# Fitting a nanobody to a STAS domain

A protein surface that mixes oily and polar groups poses a double problem. A binder must cover the nonpolar side chains closely enough to exclude water, while supplying partners for any polar groups it buries. The site considered here, on a STAS domain-containing protein from Polynucleobacter, was such a surface: its helices and loops set leucines, valines and a tyrosine among serines, aspartates and a lysine.

Target sequence: MPYTLPSTLTQQNALAVEADGLRDLAKLERVDCAALSDFDSSALAVLIAWQKKLRQVQRELILVSPPPKLCVLAQVYGVAELLGTPAA

Starting nanobody sequence: EVQLVESGGGLVQTGGSLRLSCTASGSPLSRYAMGWYRQVPGTQYELVAGIPVDGKTYYEDSVKGRFTISRDNAKNTLYLQMNSLKPEDTGMYYCAGLDQEILEFSWGQGTQVTVSS

In silico complex, binder last:
Amino acid sequence: MPYTLPSTLTQQNALAVEADGLRDLAKLERVDCAALSDFDSSALAVLIAWQKKLRQVQRELILVSPPPKLCVLAQVYGVAELLGTPAA
Amino acid sequence: EVQLVESGGGLVQTGGSLRLSCTASGSPLSRYAMGWYRQVPGTQYELVAGIPVDGKTYYEDSVKGRFTISRDNAKNTLYLQMNSLKPEDTGMYYCAGLDQEILEFSWGQGTQVTVSS
Repeated sequence: MPYTLPSTLTQQNALAVEADGLRDLAKLERVDCAALSDFDSSALAVLIAWQKKLRQVQRELILVSPPPKLCVLAQVYGVAELLGTPAA
Repeated sequence: EVQLVESGGGLVQTGGSLRLSCTASGSPLSRYAMGWYRQVPGTQYELVAGIPVDGKTYYEDSVKGRFTISRDNAKNTLYLQMNSLKPEDTGMYYCAGLDQEILEFSWGQGTQVTVSS
């Protein structure tokens, strides 16, 4: 089953979303981003933290339907390859 | 590990200019992909301009041609030159960096920019 991101992922809820995803790492091998529309760089921080934890157990974070703005943020911060975001 | 301190904010009239500075201590700024963000009234932070370690600078469409991001690694300082300021540019401006070796974000405390009509 995929992990579904909320529509809003900002500094206000980033820690809670991060902790929630870490409860079941298997779900993070398919992260559904389709609903995500309101976010800042805290969304990248969450995804980076998830990818770090997944790699500790030889798994990979997979993002499904990442919004173009998120892909731009990943490119600006040099983590597009780490997160597997497509070129915007 | 890195500490970021913004300065240069203030009150300015429409059409005016400000230059924001973000001084890093504890780590060399050259290790970071950096960005300037602003928080408009409400909860959302907007990436205004970004400068990767290597590659092209990024600008939000609403500030393109008016704002210029730059860094001076010798002074360990990131800059945002803001020209032709509009009331819509009012907000709290933050610098943030992502350490390219450990992949951790650091944020400054912000500097207020207020553009009066």

The nanobody met this site with its three complementarity-determining regions (CDRs) and part of its framework. Residues are numbered sequentially along each chain, without an antibody numbering scheme. All structures and outcomes were predicted by computer, and none was confirmed by experiment. Each design made one swap in the best design so far and was compared with it.

## Design 1: G97Y

Gly97, in the nanobody's CDR3, only grazed the target's Tyr77. Replacing it with tyrosine was computed to be strongly unfavorable, and no reliable binding pose emerged. Glycine has no side chain, so the new aromatic ring probably demanded room that was unavailable.

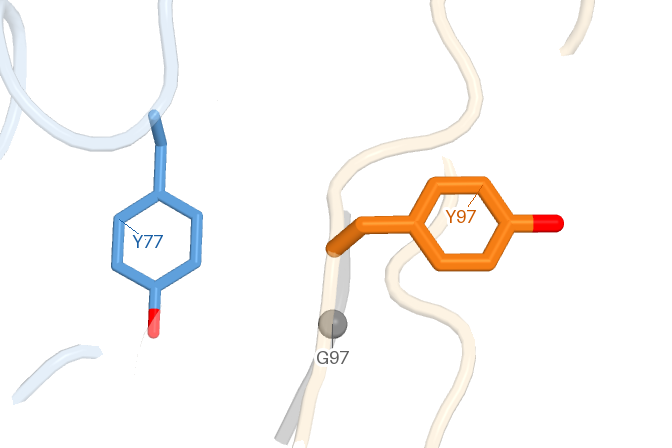
G97Y beside target Tyr77, with the old side chain in gray, the new one in orange and target residues in blue. These views use one predicted model apiece and draw its polar contacts as dashes; the text counts only contacts that most of the models share.

## Design 2: A33M

The methyl group of Ala33, in CDR1, rested against target Tyr77. Methionine here was computed to be unfavorable, leaving the complex without a dependable pose. Although flexible and nonpolar, it may have been too long for a gap that alanine already filled.

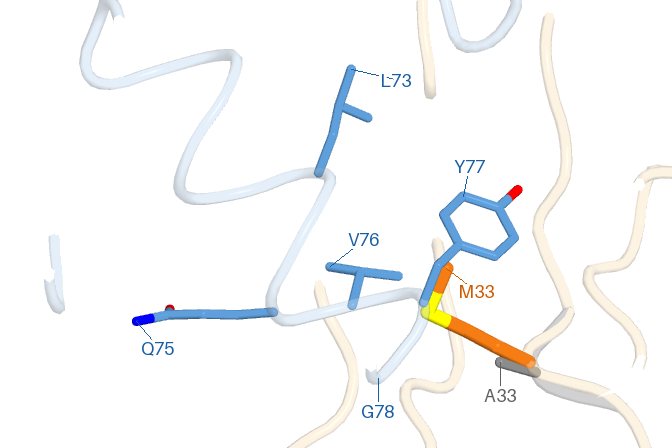
A33M laid onto the earlier design's pose, near target Leu73, Val76 and Tyr77.

## Design 3: G35D

Another CDR1 residue, Gly35, lay at the very edge of contact with target Tyr77. The swap to aspartate was computed to be favorable and was carried forward.

Asp35 both pressed against Tyr77 and hydrogen-bonded to it. The nanobody's Tyr37 gave up its own bond and packing with that residue, while its Trp107 gained a hydrogen bond to target Ser41. A carboxylate is a good acceptor for a tyrosine hydroxyl, and this one probably also filled space that glycine had left empty.

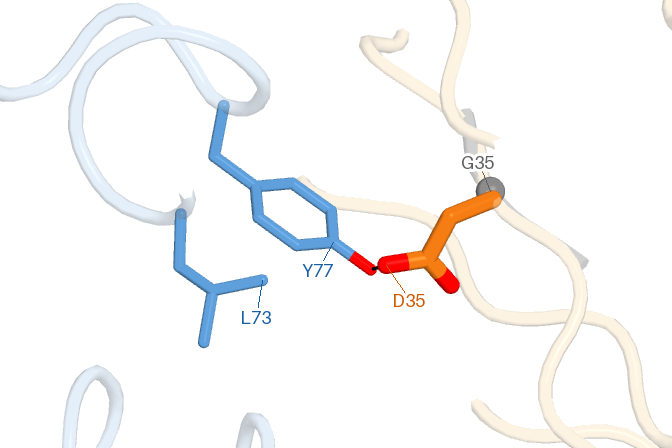
G35D with target Leu73 and Tyr77.

## Design 4: L103W

Leu103, in CDR3, lay against target Lys52 and hydrogen-bonded to it through the backbone. Introducing tryptophan was computed to be unfavorable. The large ring settled on target Val79 and Leu82 instead, and both links from this position to Lys52 disappeared. The new nonpolar contacts apparently did not repay that loss.

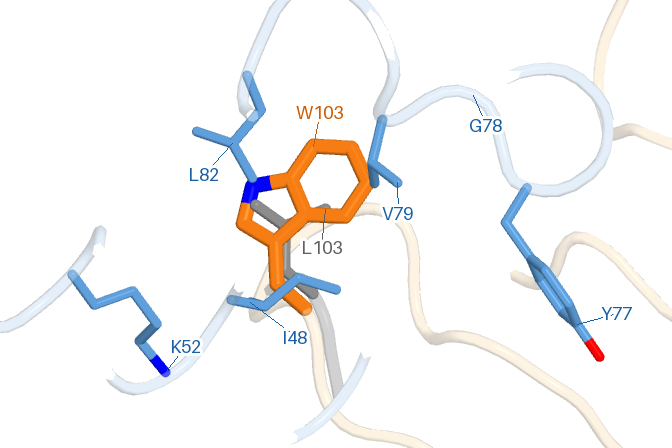
L103W among target Ile48, Lys52, Val79 and Leu82.

## Design 5: A33L

This swap put leucine in place of CDR1's Ala33, which sat against target Tyr77. The effect was computed to be strongly unfavorable, with no trustworthy pose. Together with methionine, the result suggested a tight space, in which a branched side chain was even harder to accommodate than a flexible one.

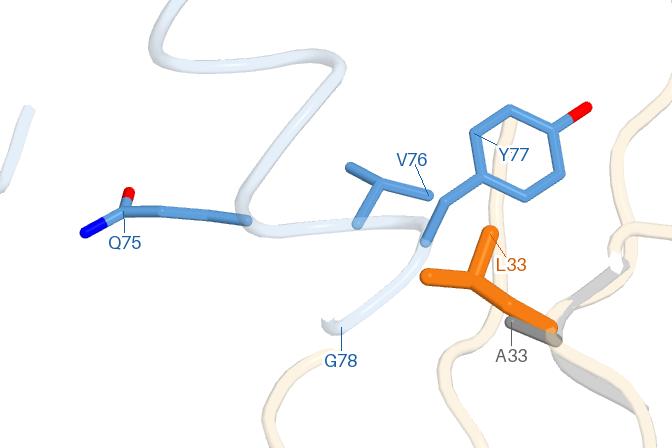
A33L superimposed on the earlier design's pose, beside target Val76, Tyr77 and Gly78.

## Design 6: L103R

Arginine replaced Leu103, the CDR3 residue that leaned on target Lys52 and bonded to it through the main chain. This design was computed to be highly unfavorable, and its placement on the target was uncertain. A positive charge beside the lysine, where a hydrocarbon had been, offered a plausible explanation.

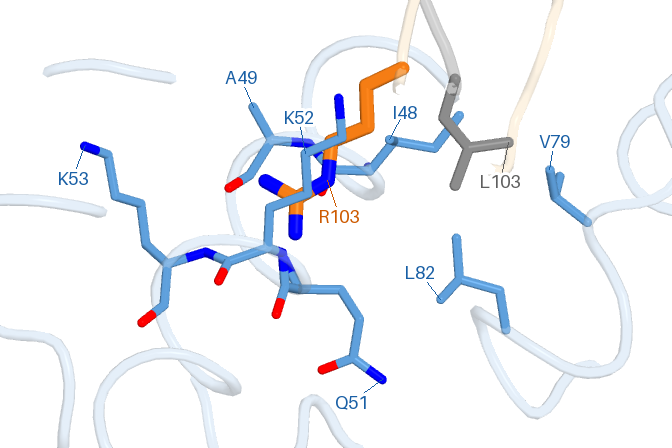
L103R laid onto the earlier design's pose, near target Ile48, Lys52 and Lys53.

## Design 7: F105K

Phe105 of CDR3 touched four target residues: Ser41, Leu44, Ala45 and Tyr77. Exchanging it for lysine was computed to be strongly unfavorable, and no convincing complex was predicted. The swap probably removed a broad packing surface while forcing a charge into largely nonpolar surroundings.

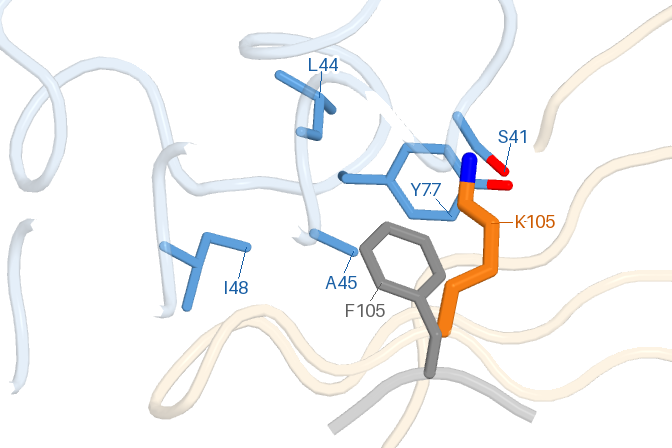
F105K placed on the earlier design's pose, with target Ser41, Leu44, Ala45 and Tyr77.

## Design 8: L103G

Glycine at CDR3 position 103 removed the leucine side chain that lay along target Lys52, retaining the backbone atoms that had bonded to it. The change was computed to be very unfavorable and yielded no reliable pose. Leucine may have been needed both to cover the lysine's hydrocarbon stem and to steady the loop, which glycine would make more flexible.

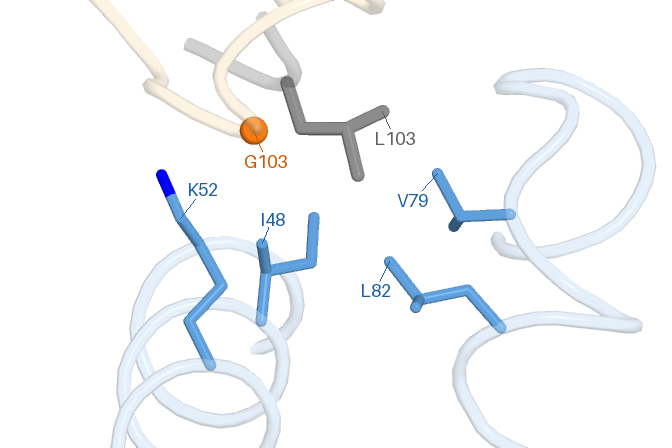
L103G near target Ile48, Lys52, Val79 and Leu82.

## Design 9: Y58V

In CDR2, Tyr58 spanned target Val72 and Val76. Valine in its place was computed to be favorable, and this became the best design so far, carrying G35D/Y58V.

Val58 touched only Val76, and the nanobody's Leu103 lost its backbone hydrogen bond to target Lys52. These losses did not explain the improvement. Possibly a compact, branched side chain sat more comfortably against Val76 than the bulky ring had.

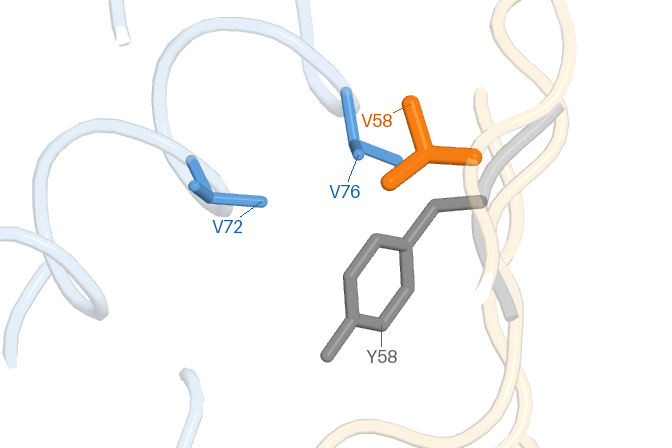
Y58V opposite target Val72 and Val76.

## Design 10: V58A

The nanobody's new Val58, in contact with target Val76, was next shortened to alanine. That swap was computed to be unfavorable. Ala58 scarcely reached Val76, suggesting that the position needed enough hydrocarbon to bridge the gap. Of the three residues tried there, the one of intermediate size fared best.

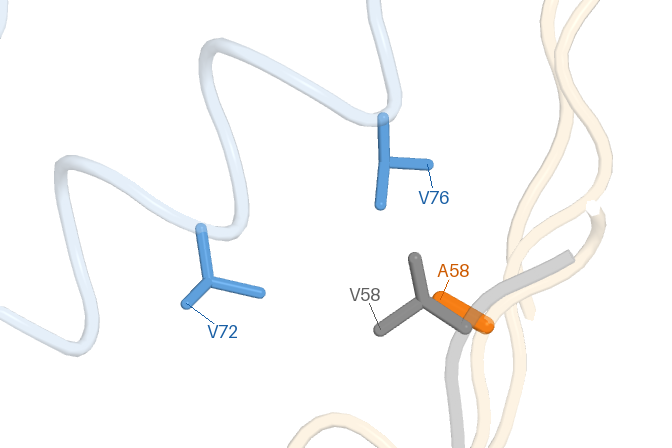
V58A opposite target Val72 and Val76.

## Design 11: P52Y

Pro52, in CDR2, made only glancing contact with target Val76. Tyrosine at this position was computed to be strongly unfavorable, and the pose could no longer be assigned with confidence. The ring may have crowded the target, or the loop may have depended on proline's rigidity.

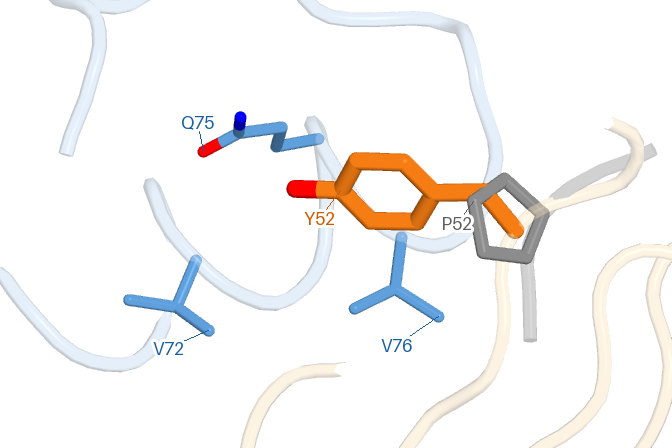
P52Y near target Val72, Gln75 and Val76.

## Design 12: L98D

Leu98 of CDR3 nestled against target Ile48 and Tyr77. Its replacement by aspartate was computed to be highly unfavorable, giving no credible pose. Aspartate had suited position 35, beside the same tyrosine, but here it probably stripped away nonpolar packing and buried a charge without a well-placed partner.

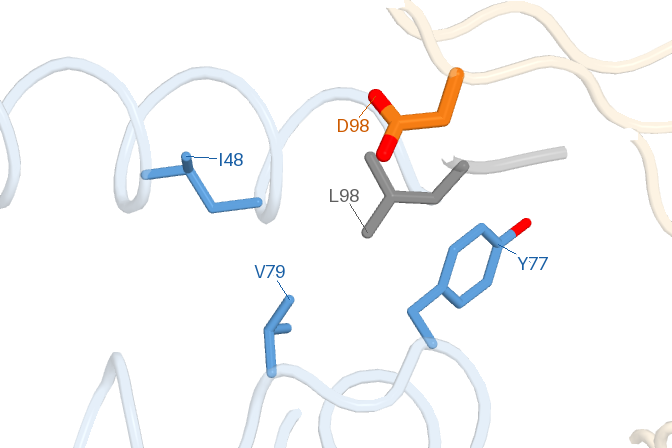
L98D with target Ile48, Tyr77 and Val79.

## Design 13: L103F

Phenylalanine was substituted for CDR3's Leu103, whose remaining contact was its packing against target Lys52. The result was computed to be unfavorable. Like tryptophan, the ring left Lys52 and met target Val79. Both aromatics preserved a pose where arginine and glycine had not, so nonpolar bulk seemed helpful, with leucine's shape fitting best.

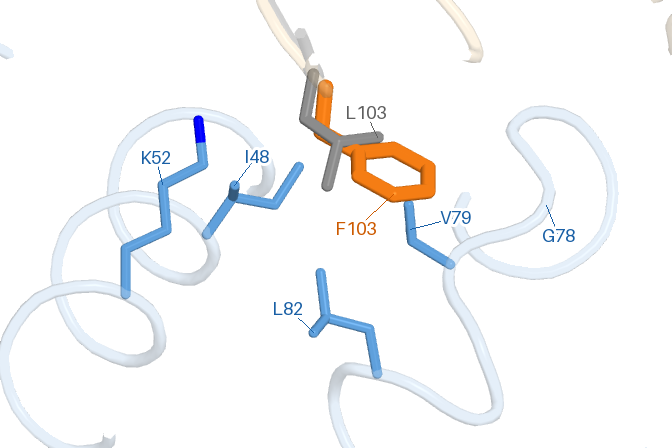
L103F among target Ile48, Lys52, Val79 and Leu82.

## Design 14: D35L

Asp35, in CDR1, packed against target Tyr77 and hydrogen-bonded to it. A swap to leucine, similar in shape but nonpolar, was computed to be about neutral, and aspartate was retained.

Leu35 kept the packing without the bond. Target Ile48 exchanged its contact with nanobody Leu98 for one with Phe105, and the nanobody's Trp107 moved its hydrogen bond from target Ser41 to Gln11. Filling the space may therefore have been much of aspartate's contribution, although these shifts could have offset the missing bond.

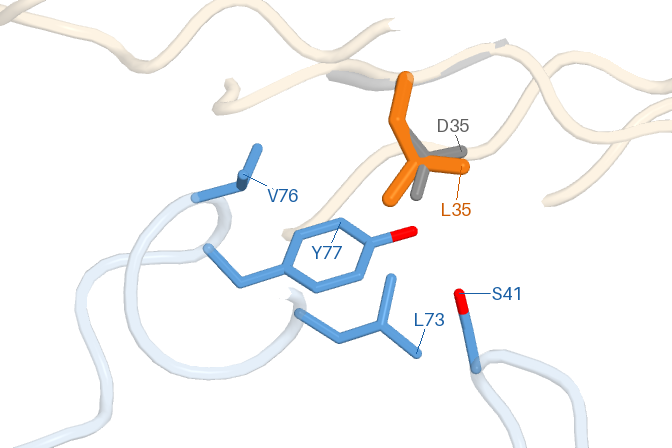
D35L with target Ser41, Leu73, Val76 and Tyr77.

## Design 15: Q100G

Gln100, in CDR3, formed a hydrogen bond with the backbone of target Tyr77. Trimming it to glycine was computed to be unfavorable. Gly100 had no persistent contact with the target, and nanobody Leu98 lost touch with target Ile48. The glutamine had probably helped to hold the loop in place.

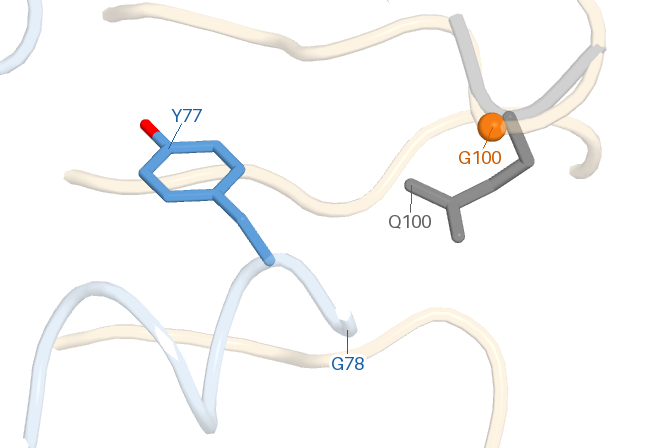
Q100G beside target Tyr77 and Gly78.

## Design 16: D35E

Glutamate lengthened CDR1's Asp35, the hydrogen-bonding and packing partner of target Tyr77, by one methylene group. The swap was computed to be strongly favorable, making G35E/Y58V the best design so far.

Glu35 made the same kinds of contact with Tyr77, so the contacts alone did not account for the gain. Its longer reach may have improved the hydrogen bond's geometry while filling the space more fully. It would then have combined the packing that leucine offered with aspartate's polar tip.

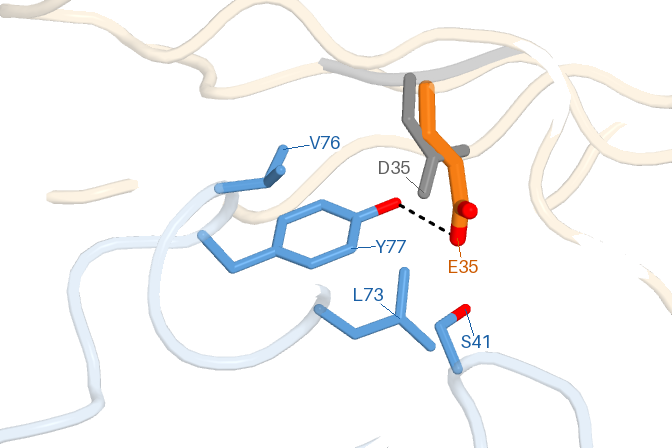
D35E with target Ser41, Leu73, Val76 and Tyr77.

## Design 17: F105L

Leucine took the place of Phe105, the CDR3 ring that contacted target Ser41, Leu44, Ala45 and Tyr77. Although it conserved nonpolar character, the swap was computed to be strongly unfavorable.

Leu105 kept the other contacts but fell short of Leu44. The nanobody's Trp107 also lost its hydrogen bond to target Ser41 and its packing on Ser42 and Ala45. With lysine also faring poorly, the position appeared to need the size and flat shape of the ring, perhaps partly to support Trp107.

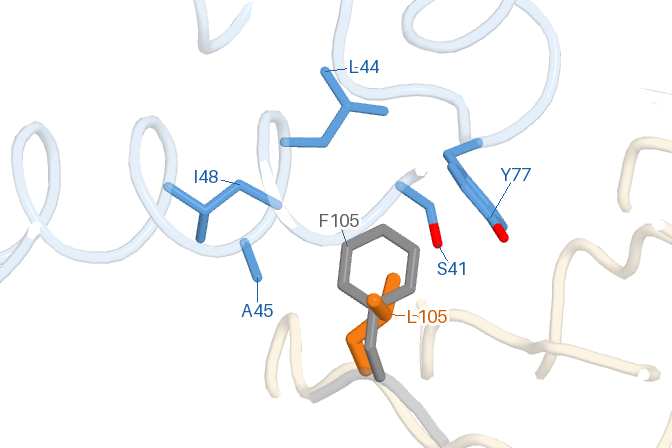
F105L among target Ser41, Leu44, Ala45, Ile48 and Tyr77.

## Design 18: L98I

Leu98, which now touched only Tyr77 on the target, was exchanged for its isomer isoleucine. This CDR3 swap was computed to be highly unfavorable.

Ile98 still met Tyr77. Elsewhere, nanobody Tyr45 gained a backbone hydrogen bond to target Lys69, and Phe105 reached target Ile48, so no lost contact explained the decline. Branching closer to the backbone may have strained the loop or shifted the pose.

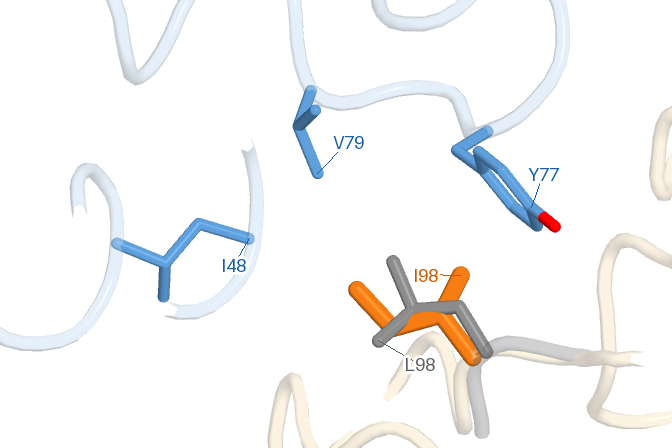
L98I with target Ile48, Tyr77 and Val79.

## Design 19: G50P

Gly50, in CDR2, just brushed target Val76. Proline there was computed to be strongly unfavorable. Pro50 made no lasting contact with the target, and nanobody Val58 came away from Val76. Proline restricts backbone angles and lacks an amide hydrogen, so it probably distorted the strand leading into the loop.

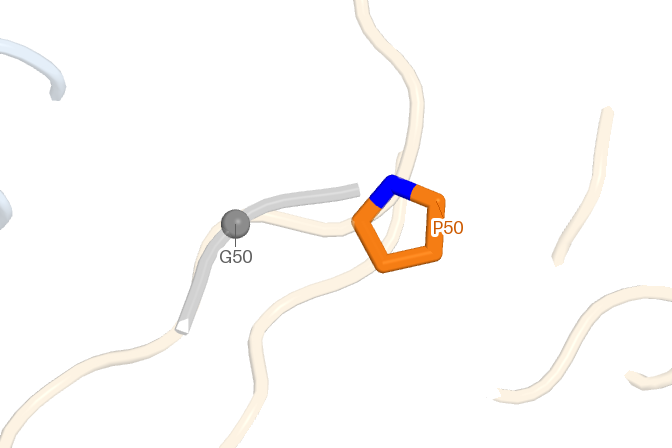
G50P with the old nanobody laid onto the new pose and no target residue near enough to be drawn.

## What the target asked of a binder

The best design overall was design 16, carrying G35E/Y58V. It was computed to be far more favorable than the starting nanobody, and its interface was predicted with confidence.

Final nanobody sequence: EVQLVESGGGLVQTGGSLRLSCTASGSPLSRYAMEWYRQVPGTQYELVAGIPVDGKTVYEDSVKGRFTISRDNAKNTLYLQMNSLKPEDTGMYYCAGLDQEILEFSWGQGTQVTVSS

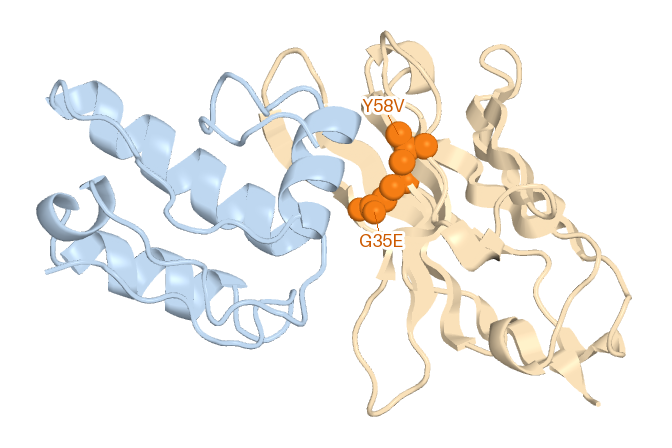
The whole final complex, with the target in pale blue, the nanobody in pale orange and the side chains that differ from the start as orange spheres.

The predictions favored a close-fitting enclosure around target Tyr77. On the nanobody, this meant a small alanine at 33, leucine at 98 and phenylalanine at 105, whose ring also covered target Ser41, Leu44 and Ala45. Glutamate at 35 supplied both packing and a hydrogen bond to the tyrosine, while glutamine at 100 bonded to its backbone.

Around this center, the predictions favored medium-sized aliphatic residues: valine at 58 against target Val76, and leucine at 103 against target Lys52. The nanobody's Ile102 backbone and its framework residues Tyr37, Gln44, Tyr45, Leu47 and Trp107 completed the modelled interface, but none was varied.

The predictions argued against added bulk at nanobody positions 33, 52 and 97, proline at 50, and the charges tried at 98, 103 and 105. They also disfavored aromatic rings at 103 and cutting back the side chains at 100 and 103 or the valine at 58. At 98 and 105, even another nonpolar residue was a poor substitute, so the predictions favored matching side-chain shape as well as polarity.